The target is a homolog of stage 0 sporulation protein A from Enterocloster bolteae, or possibly one domain of it: METRILIVSKDSYLRNQLYQILYTASYDCYLASTRLAASVICKMFTPDVIMIDIILPFRDIAELLKMVPADCSCNVIAIKPNLFPQPLIDYDIKYNLSQPLDYSSTMNLFSTLPNQP

Our starting design is a minibinder of 94 residues: QLSDKKEEKLIELLANLMMFLIENPGALKSKSIRKTLKKFAKKHGFPADAAISFIEKYKEAAKKGKKEIDKKEIYKAAKKLIKKADKKLKKLAQ

Co-folded model of the target and the binder:
């Protein structure tokens, strides 16, 4: 059974870049350009990993986090912009990936995730 | 009769499902995903098969024209599908 990854971002370039990296690594990737589409998918099945672009409005991110099961069966990753060093911890998300993305750093993060199928 | 608020929520739900399926072109090839979609649609009372048909036609047209996803067009299609289903339910309830 393949690891299911949901990527939530309004940025089509970011979504396609992540999709290509994760597809090359044989992950089963799904894309959502809106919080509402992502919410529908989470109601249908719980992905193993949700990657959330944190430039989404805080309210949208908070709503997505409410849909993650409390039993920790789903890992959440924040995708952070590569901006100036303002240290902002806006969310209670354990894992993050900073842009610009590359294959090596992305795979290194995924290797550290708990409860991989 | 569906209230306007319940109808709007169903339209929004269906529109977002349709956007997901358009954004993930391989999803409908999975029998597991198709089975889940049909169960989910039955639970919420919207027309899964008609929505899938629209999505397949929409993707074909967008592929030929290299058209970006028009969220307003998807919402309008979802609205039409829900209103057709609601009319049928009203007739059966009489």
């Amino acid at each position: 059974m393949e690891t299911r990854i949901l990527i939530v971002s309004k940025d089509s370039y970011l979504r396609n870049q992540l999709y290509q990296i994760l597809y090359t690594a044989s992950y089963d990737c799904y894309l959502a350009s809106t919080r509402l589409a992502a919410s529908v998918i989470c109601k249908m099945f719980t992905p193993d990993v949700i990657m959330i672009d944190i430039i989404l409005p805080f309210r949208d991110i908070a709503e997505l986090l409410k849909m993650v099961p409390a039993d920790c069966s789903c890992n959440v990753i924040a995708i952070k912009p590569n901006l100036f060093p303002q240290p902002l911890i806006d969310y209670d998300i354990k894992y993050n990936l900073s842009q610009p993305l590359d294959y090596s750093s992305t795979m290194n993060l995924f290797s550290t995730l708990p409860n991989q199928p | 009769q569906l209230s306007d608020k319940k109808e709007e929520k169903l339209i929004e739900l269906l529109a977002n499902l349709m956007m997901f399926l358009i954004e993930n072109p391989g999803a409908l090839k999975s029998k597991s995903i198709r089975k889940t979609l049909k169960k989910f649609a039955k639970k919420h009372g919207f027309p899964a098969d008609a929505a899938i048909s629209f999505i397949e036609k929409y993707k074909e047209a967008a592929k030929k024209g290299k058209k970006e996803i028009d969220k307003k067009e998807i919402y309008k299609a979802a609205k039409k599908l829900i209103k057709k289903a609601d009319k049928k339910l009203k007739k059966l309830a009489q």

The site runs from Cys29 to Phe45 of the target. A strand bearing Tyr30 and Leu31 leads through a loop at Ser33 and Thr34 into a helix, which presents Leu36, Val40, Ile41, Met44 and Phe45. The binder meets this largely hydrophobic surface with its first two helices and the loop between them.

Every structure and binding effect we discuss is computed, and none is measured. Each mutant carries substitutions in the binder and is compared with the reference, our best design up to that point.

## Mutant 1: F20Q+N24D

We begin with F20Q+N24D. Binder Phe20 rests against the target's Tyr30 and Ile41, while Asn24 touches Tyr30 and Leu31 and hydrogen-bonds to the Leu31 backbone. Predicted affinity falls. The mutant has no reliable placement on the target. Losing an aromatic ring could be responsible, as could putting a charge beside the backbone.

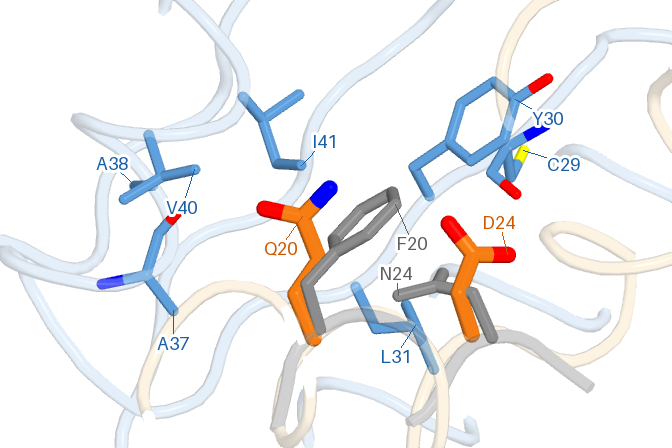
F20Q+N24D overlaid on the earlier pose near target Tyr30, Leu31 and Ile41, with old side chains gray, new ones orange and target residues blue. Only one of the repeated predictions is pictured each time, with dashes for its possible hydrogen bonds; the text goes by what most predictions agree on, which may be fewer bonds.

## Mutant 2: E23F+F40Q

In E23F+F40Q, we replace a glutamate that hydrogen-bonds to target Ser33, including its backbone, and a phenylalanine lying against target Val40, Lys43 and Met44. This is a poorer predicted binder, and its position is uncertain. One substitution removes hydrogen-bonding groups and the other removes hydrophobic surface, so either could matter.

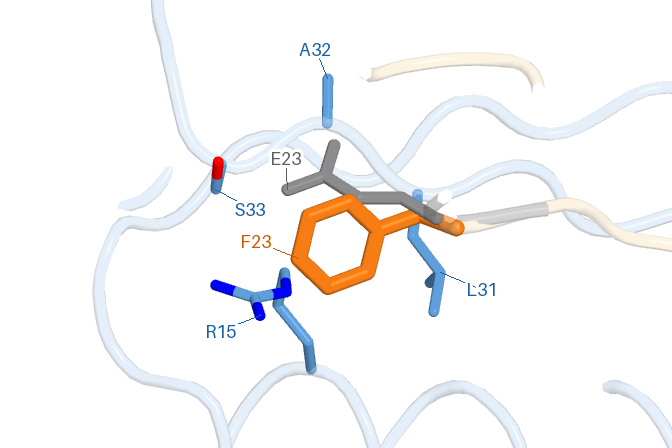
E23F overlaid on the earlier pose, near target Ala32 and Ser33.

## Mutant 3: N16D+L17F

Now take N16D+L17F. Asn16 contacts the target's Leu36 and Ala37, and Leu17 contacts its Val40 and Met44. The predicted effect is negative, with no dependable model of the complex. Aspartate may be costly to bury among nonpolar groups, or phenylalanine may crowd the helix.

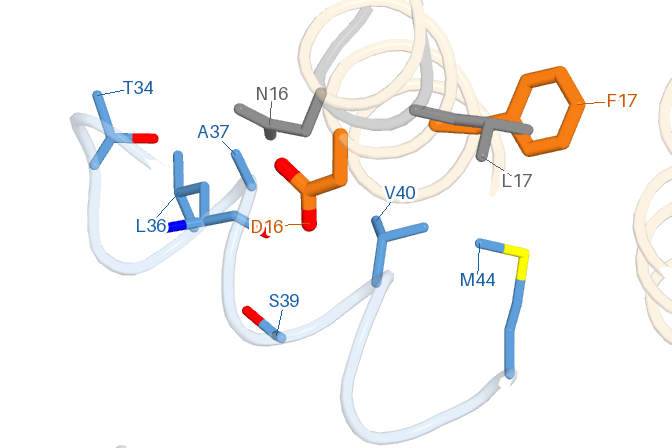
N16D+L17F with target Leu36, Ala37, Val40 and Met44.

## Mutant 4: L13K

L13K puts a charged side chain where leucine meets target Val40. It is expected to reduce affinity. We have no trustworthy pose to inspect, but lysine is probably a poor partner for valine, and its charge may be unwelcome near target Lys43.

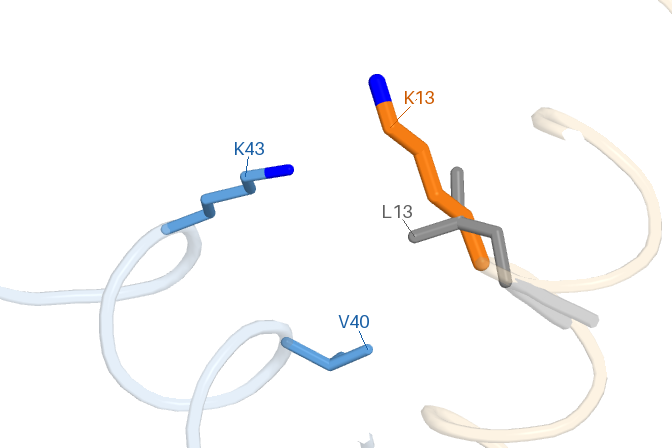
L13K beside target Val40 and Lys43.

## Mutant 5: N24K

N24K changes only the loop asparagine that touches target Tyr30 and bonds to the Leu31 backbone. Predicted affinity falls, and the binder's placement becomes unclear. A short amide can both donate and accept hydrogen bonds at a strand edge, a geometry that long, flexible lysine probably cannot reproduce.

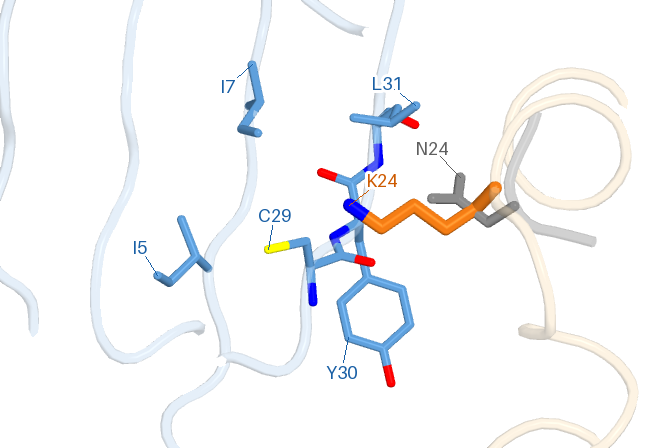
N24K overlaid on the earlier pose, near target Cys29, Tyr30 and Leu31.

## Mutant 6: F20L

With F20L, the ring against target Tyr30 and Ile41 gives way to a smaller hydrophobic group. The result is a poorer predicted binder without a well-defined pose. Hydrophobicity alone seems insufficient here; the size or flat face of phenylalanine probably counts too.

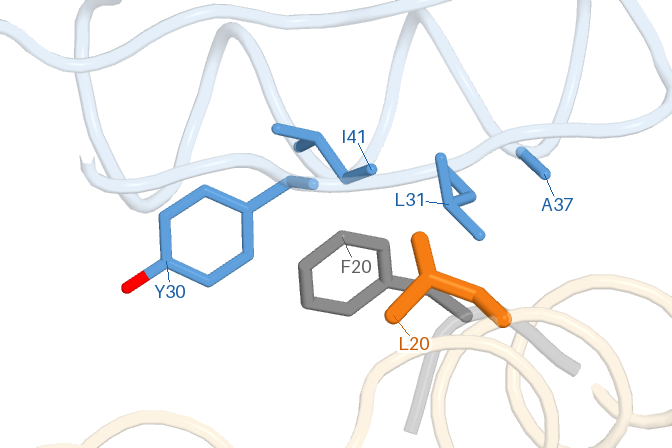
F20L with target Tyr30 and Ile41.

## Mutant 7: F20I+I33L

F20I+I33L alters both Phe20 and binder Ile33, which share target Tyr30 as a partner; they also touch Ile41 and Phe45, respectively. The pair is expected to reduce affinity, and no convincing complex emerges. That fits a need for the ring at position 20, although Leu33 may contribute.

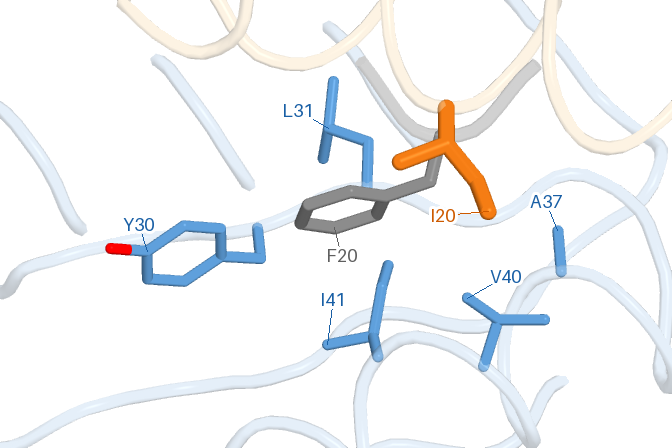
F20I with target Tyr30, Val40 and Ile41.

## Mutant 8: E12F+L17F

Next comes E12F+L17F. Glu12 only grazes target Leu36, whereas Leu17 sits against target Val40 and Met44. The predicted effect is negative, leaving the binding arrangement unresolved. Both mutants containing Phe17 have now lost ground, which suggests crowding, but neither tests it alone.

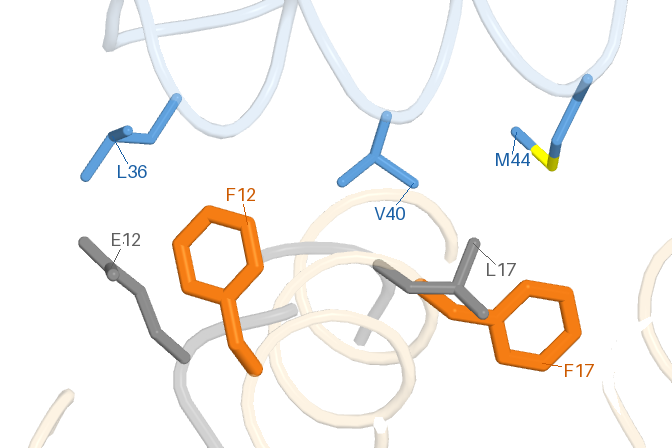
E12F+L17F with target Leu36, Val40 and Met44.

## Mutant 9: F40G

F40G removes the side chain that covers the target's Val40, Lys43 and Met44. Predicted affinity falls, and the model cannot place the binder with confidence. As with the earlier glutamine, a broad hydrophobic contact is presumably lost, and glycine may also loosen the second helix.

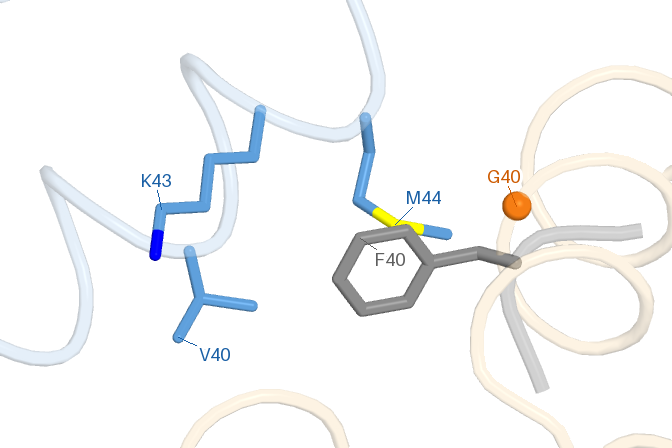
F40G opposite target Val40, Lys43 and Met44.

## Mutant 10: N16A

N16A trims the asparagine facing target Leu36 and Ala37 to a methyl group. This is a better predicted binder. Ala16 touches target Leu36 and Val40, and a small nonpolar group plausibly suits them better than an amide that must shed water. The mutant becomes our reference.

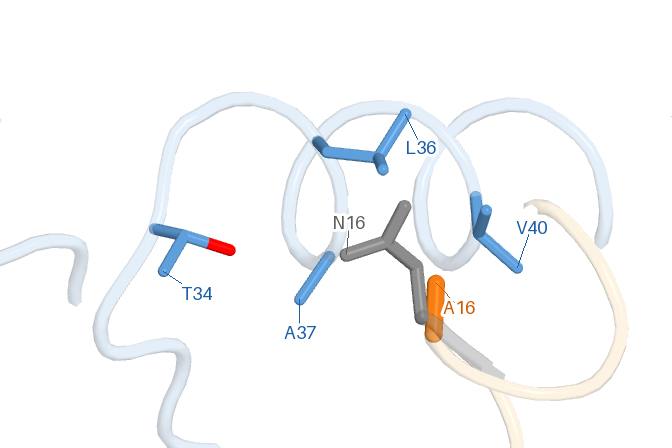
N16A with target Leu36, Ala37 and Val40.

## Mutant 11: E23D

E23D shortens the acid bonded to target Ser33 by one carbon. Predicted affinity is essentially unchanged. Asp23 keeps the hydrogen bonds and packs against target Ala32 and Ser33. Elsewhere, binder Phe20 gains target Phe45, while binder Ser32 loses a hydrogen bond to target Arg4. These changes may offset each other, and we keep Glu23.

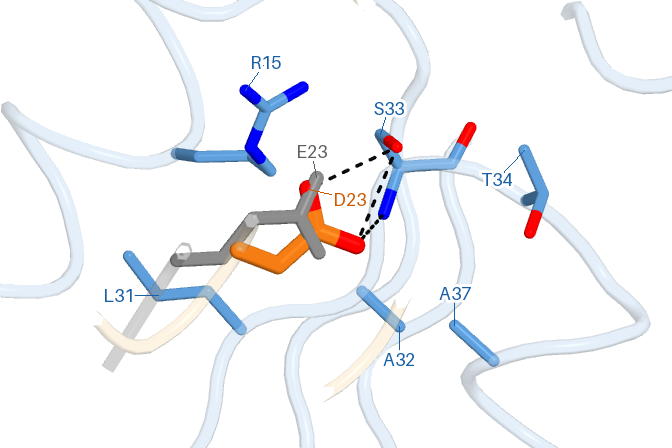
E23D with target Ala32, Ser33 and Thr34.

## Mutant 12: A16G

A16G takes away the methyl group touching target Leu36 and Val40. The predicted effect is positive. Gly16 itself makes only glancing contact, but binder Glu12, Leu13 and Met19 now engage target Leu36, Lys43 and Thr34, respectively, though the bond from binder Ser32 to target Arg4 goes.

Glycine usually destabilizes a helix, yet here it may let the two helices settle closer together. We carry Gly16 forward.

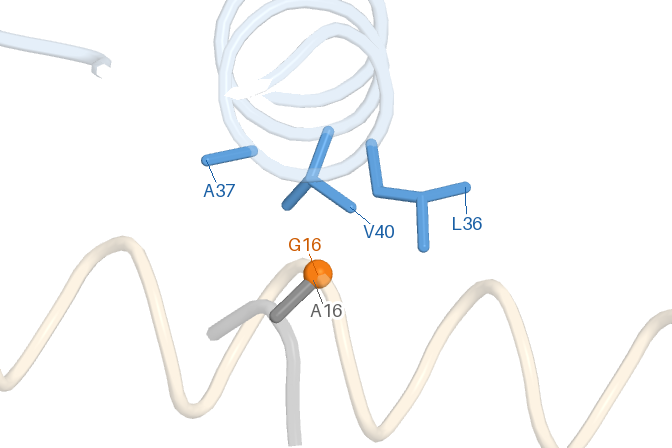
A16G facing target Leu36, Ala37 and Val40.

## Mutant 13: E23L+L37F

Consider E23L+L37F. Glu23 packs on target Ala32 and bonds to Ser33, and binder Leu37 touches target Met44. Predicted affinity falls sharply, with no credible pose. Leucine's side chain cannot hydrogen-bond, and phenylalanine may be too bulky at position 37; we cannot separate the two.

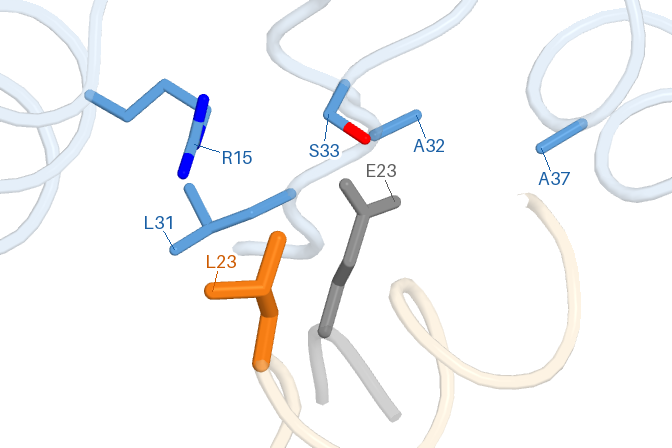
E23L near target Ala32 and Ser33.

## Mutant 14: E23S

E23S offers target Ser33 a small hydroxyl in place of the carboxylate it was bonded to. This is a much poorer predicted binder, and its orientation is in doubt. Being polar is apparently not enough: serine may lack the reach or the charge that this loop favors.

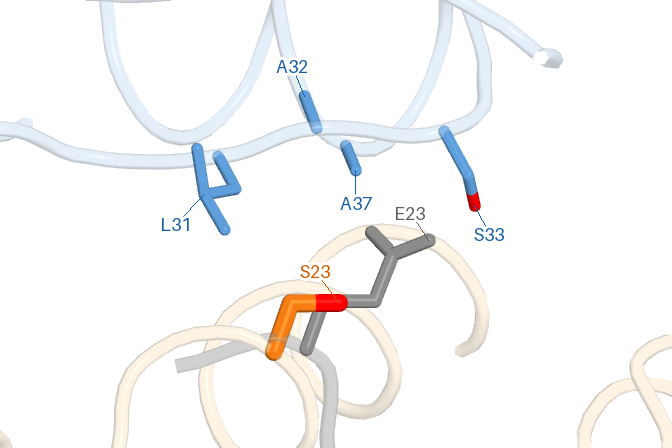
E23S beside target Ala32 and Ser33.

## Mutant 15: E23Q+I33L

E23Q+I33L makes two conservative substitutions, at the acid on target Ser33 and the isoleucine on target Tyr30 and Phe45. Together they are expected to reduce affinity greatly. Both new residues keep those contacts, although binder Met19 and Lys71 lose target Thr34. The contacts hardly explain so large a drop. The missing charge may matter, but Leu33 is also a suspect.

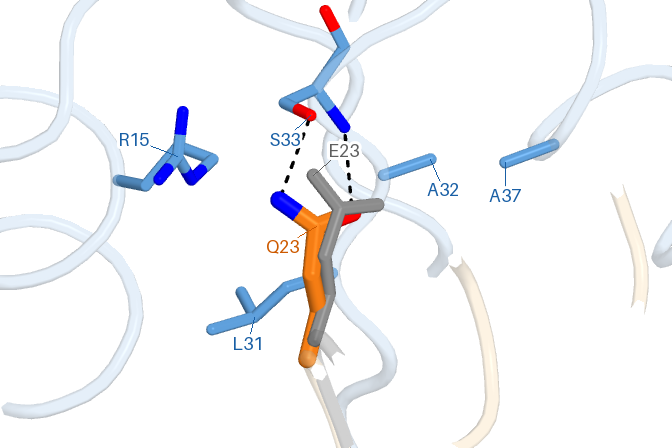
E23Q with target Leu31, Ala32 and Ser33.

## Mutant 16: E23D

We return to E23D, shortening the glutamate at target Ala32 and Ser33, now with Gly16 present. Predicted affinity rises sharply. Asp23 retains the same contacts, and binder Tyr75 gains target Leu36, while binder Phe20, Asn24 and Ile33 all lose target Tyr30.

The contacts alone do not account for the gain. Perhaps the shorter acid suits the seating that glycine allows. Notice that the same substitution was neutral with Ala16, so its value depends on the background. This is our new reference.

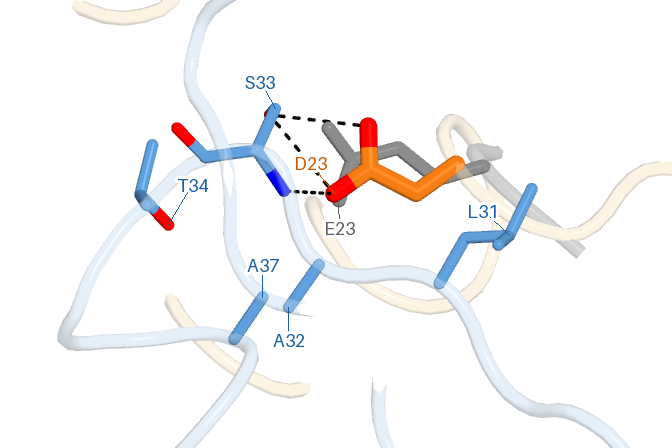
E23D with target Ala32, Ser33, Thr34 and Ala37.

## Mutant 17: N24Y+I33V

In N24Y+I33V, we change the asparagine bonded to the target's Leu31 backbone and the isoleucine touching its Phe45. The predicted effect is strongly negative. Tyr24 reaches target Tyr30 but gives up Leu31, and Val33 makes no consistent target contact. Given N24K, the lost backbone bond is a likely contributor, though both positions lose something.

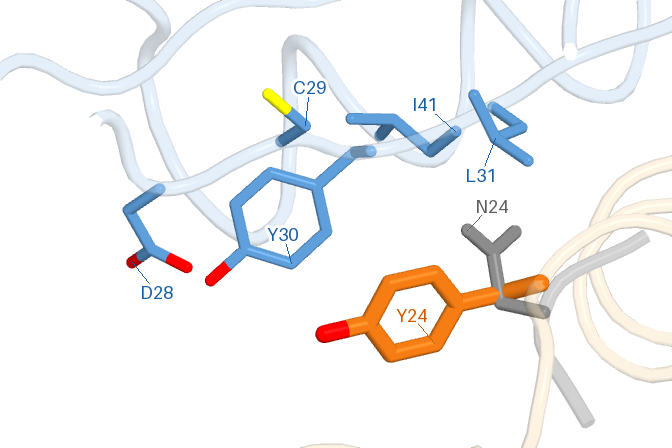
N24Y with target Cys29, Tyr30 and Leu31.

## Mutant 18: L37V+K71Y

L37V+K71Y involves the leucine on target Met44 and a fourth-helix lysine that bonds to target Ser33 and touches Thr34. The combination is expected to enhance affinity. Val37 keeps Met44, which binder Phe20 now reaches too. Tyr71 preserves the lysine's contacts and adds packing on Ser33. Valine may make room, or the ring may cover the loop better. Neither is tested alone, and both enter the reference.

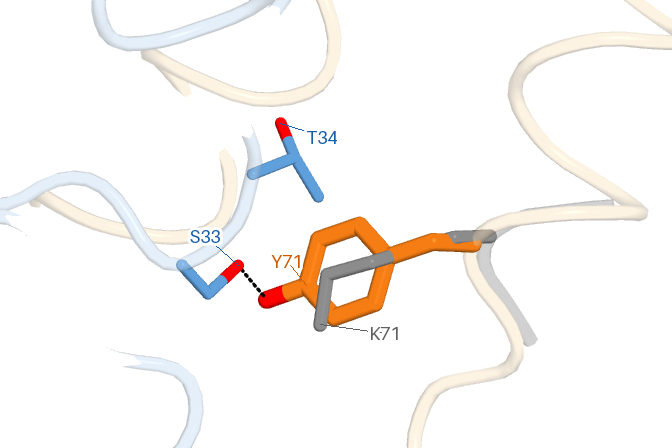
K71Y beside target Ser33 and Thr34.

## Mutant 19: I33N

I33N places an amide where isoleucine touches target Phe45. Predicted affinity holds about steady. Asn33 still contacts Phe45 and adds a hydrogen bond to target Tyr30, which may compensate for its less hydrophobic character. The reference keeps Ile33.

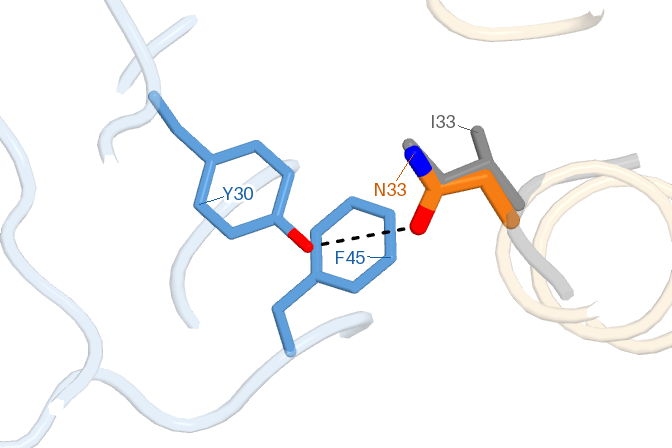
I33N with target Tyr30 and Phe45.

## The resulting design

The best design overall is mutant 18, carrying N16G+E23D+L37V+K71Y. It is a far better predicted binder than the starting design, and its interface is modelled with confidence.

Its sequence is: QLSDKKEEKLIELLAGLMMFLIDNPGALKSKSIRKTVKKFAKKHGFPADAAISFIEKYKEAAKKGKKEIDYKEIYKAAKKLIKKADKKLKKLAQ

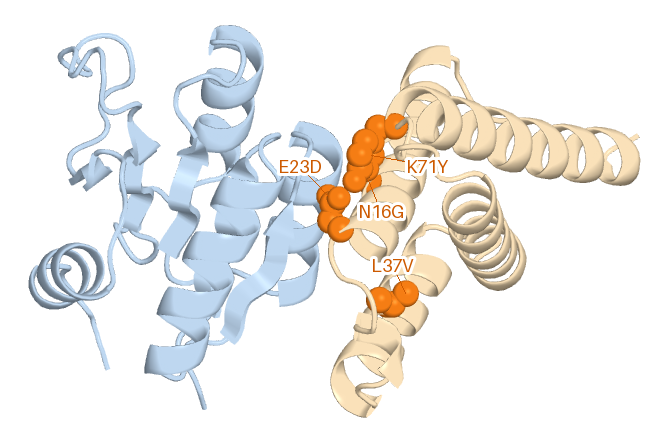
The final complex, with the target pale blue, the binder pale orange and side chains that differ from the start as orange spheres.

So what does this target want? Along its helix, the predictions favor hydrophobic coverage of Val40, Ile41, Lys43, Met44 and Phe45. Binder Phe20 and Phe40 supply broad aromatic faces, supported by Leu13, Leu17, Thr36 and Val37. Position 16 does best with glycine, apparently leaving room for binder Glu12, Met19 and Tyr75 to gather around target Leu36.

At the target's strand and loop, they favor short, well-placed polar groups: binder Asn24 for the Leu31 backbone and, with Gly16 present, Asp23 for Ser33. Binder Tyr71, favored together with Val37, also bonds to that serine. Binder position 33 accepts either isoleucine or asparagine against target Phe45.

The predictions argue against lysine at binder position 13 or 24, leucine at 20, serine at 23 and glycine at 40. Phenylalanine at 17 or 37 and leucine at 33 also look unpromising, though we see them only in pairs. More broadly, avoid trading away the aromatic rings, the acid at 23 or the amide at 24, and avoid filling the space at 16.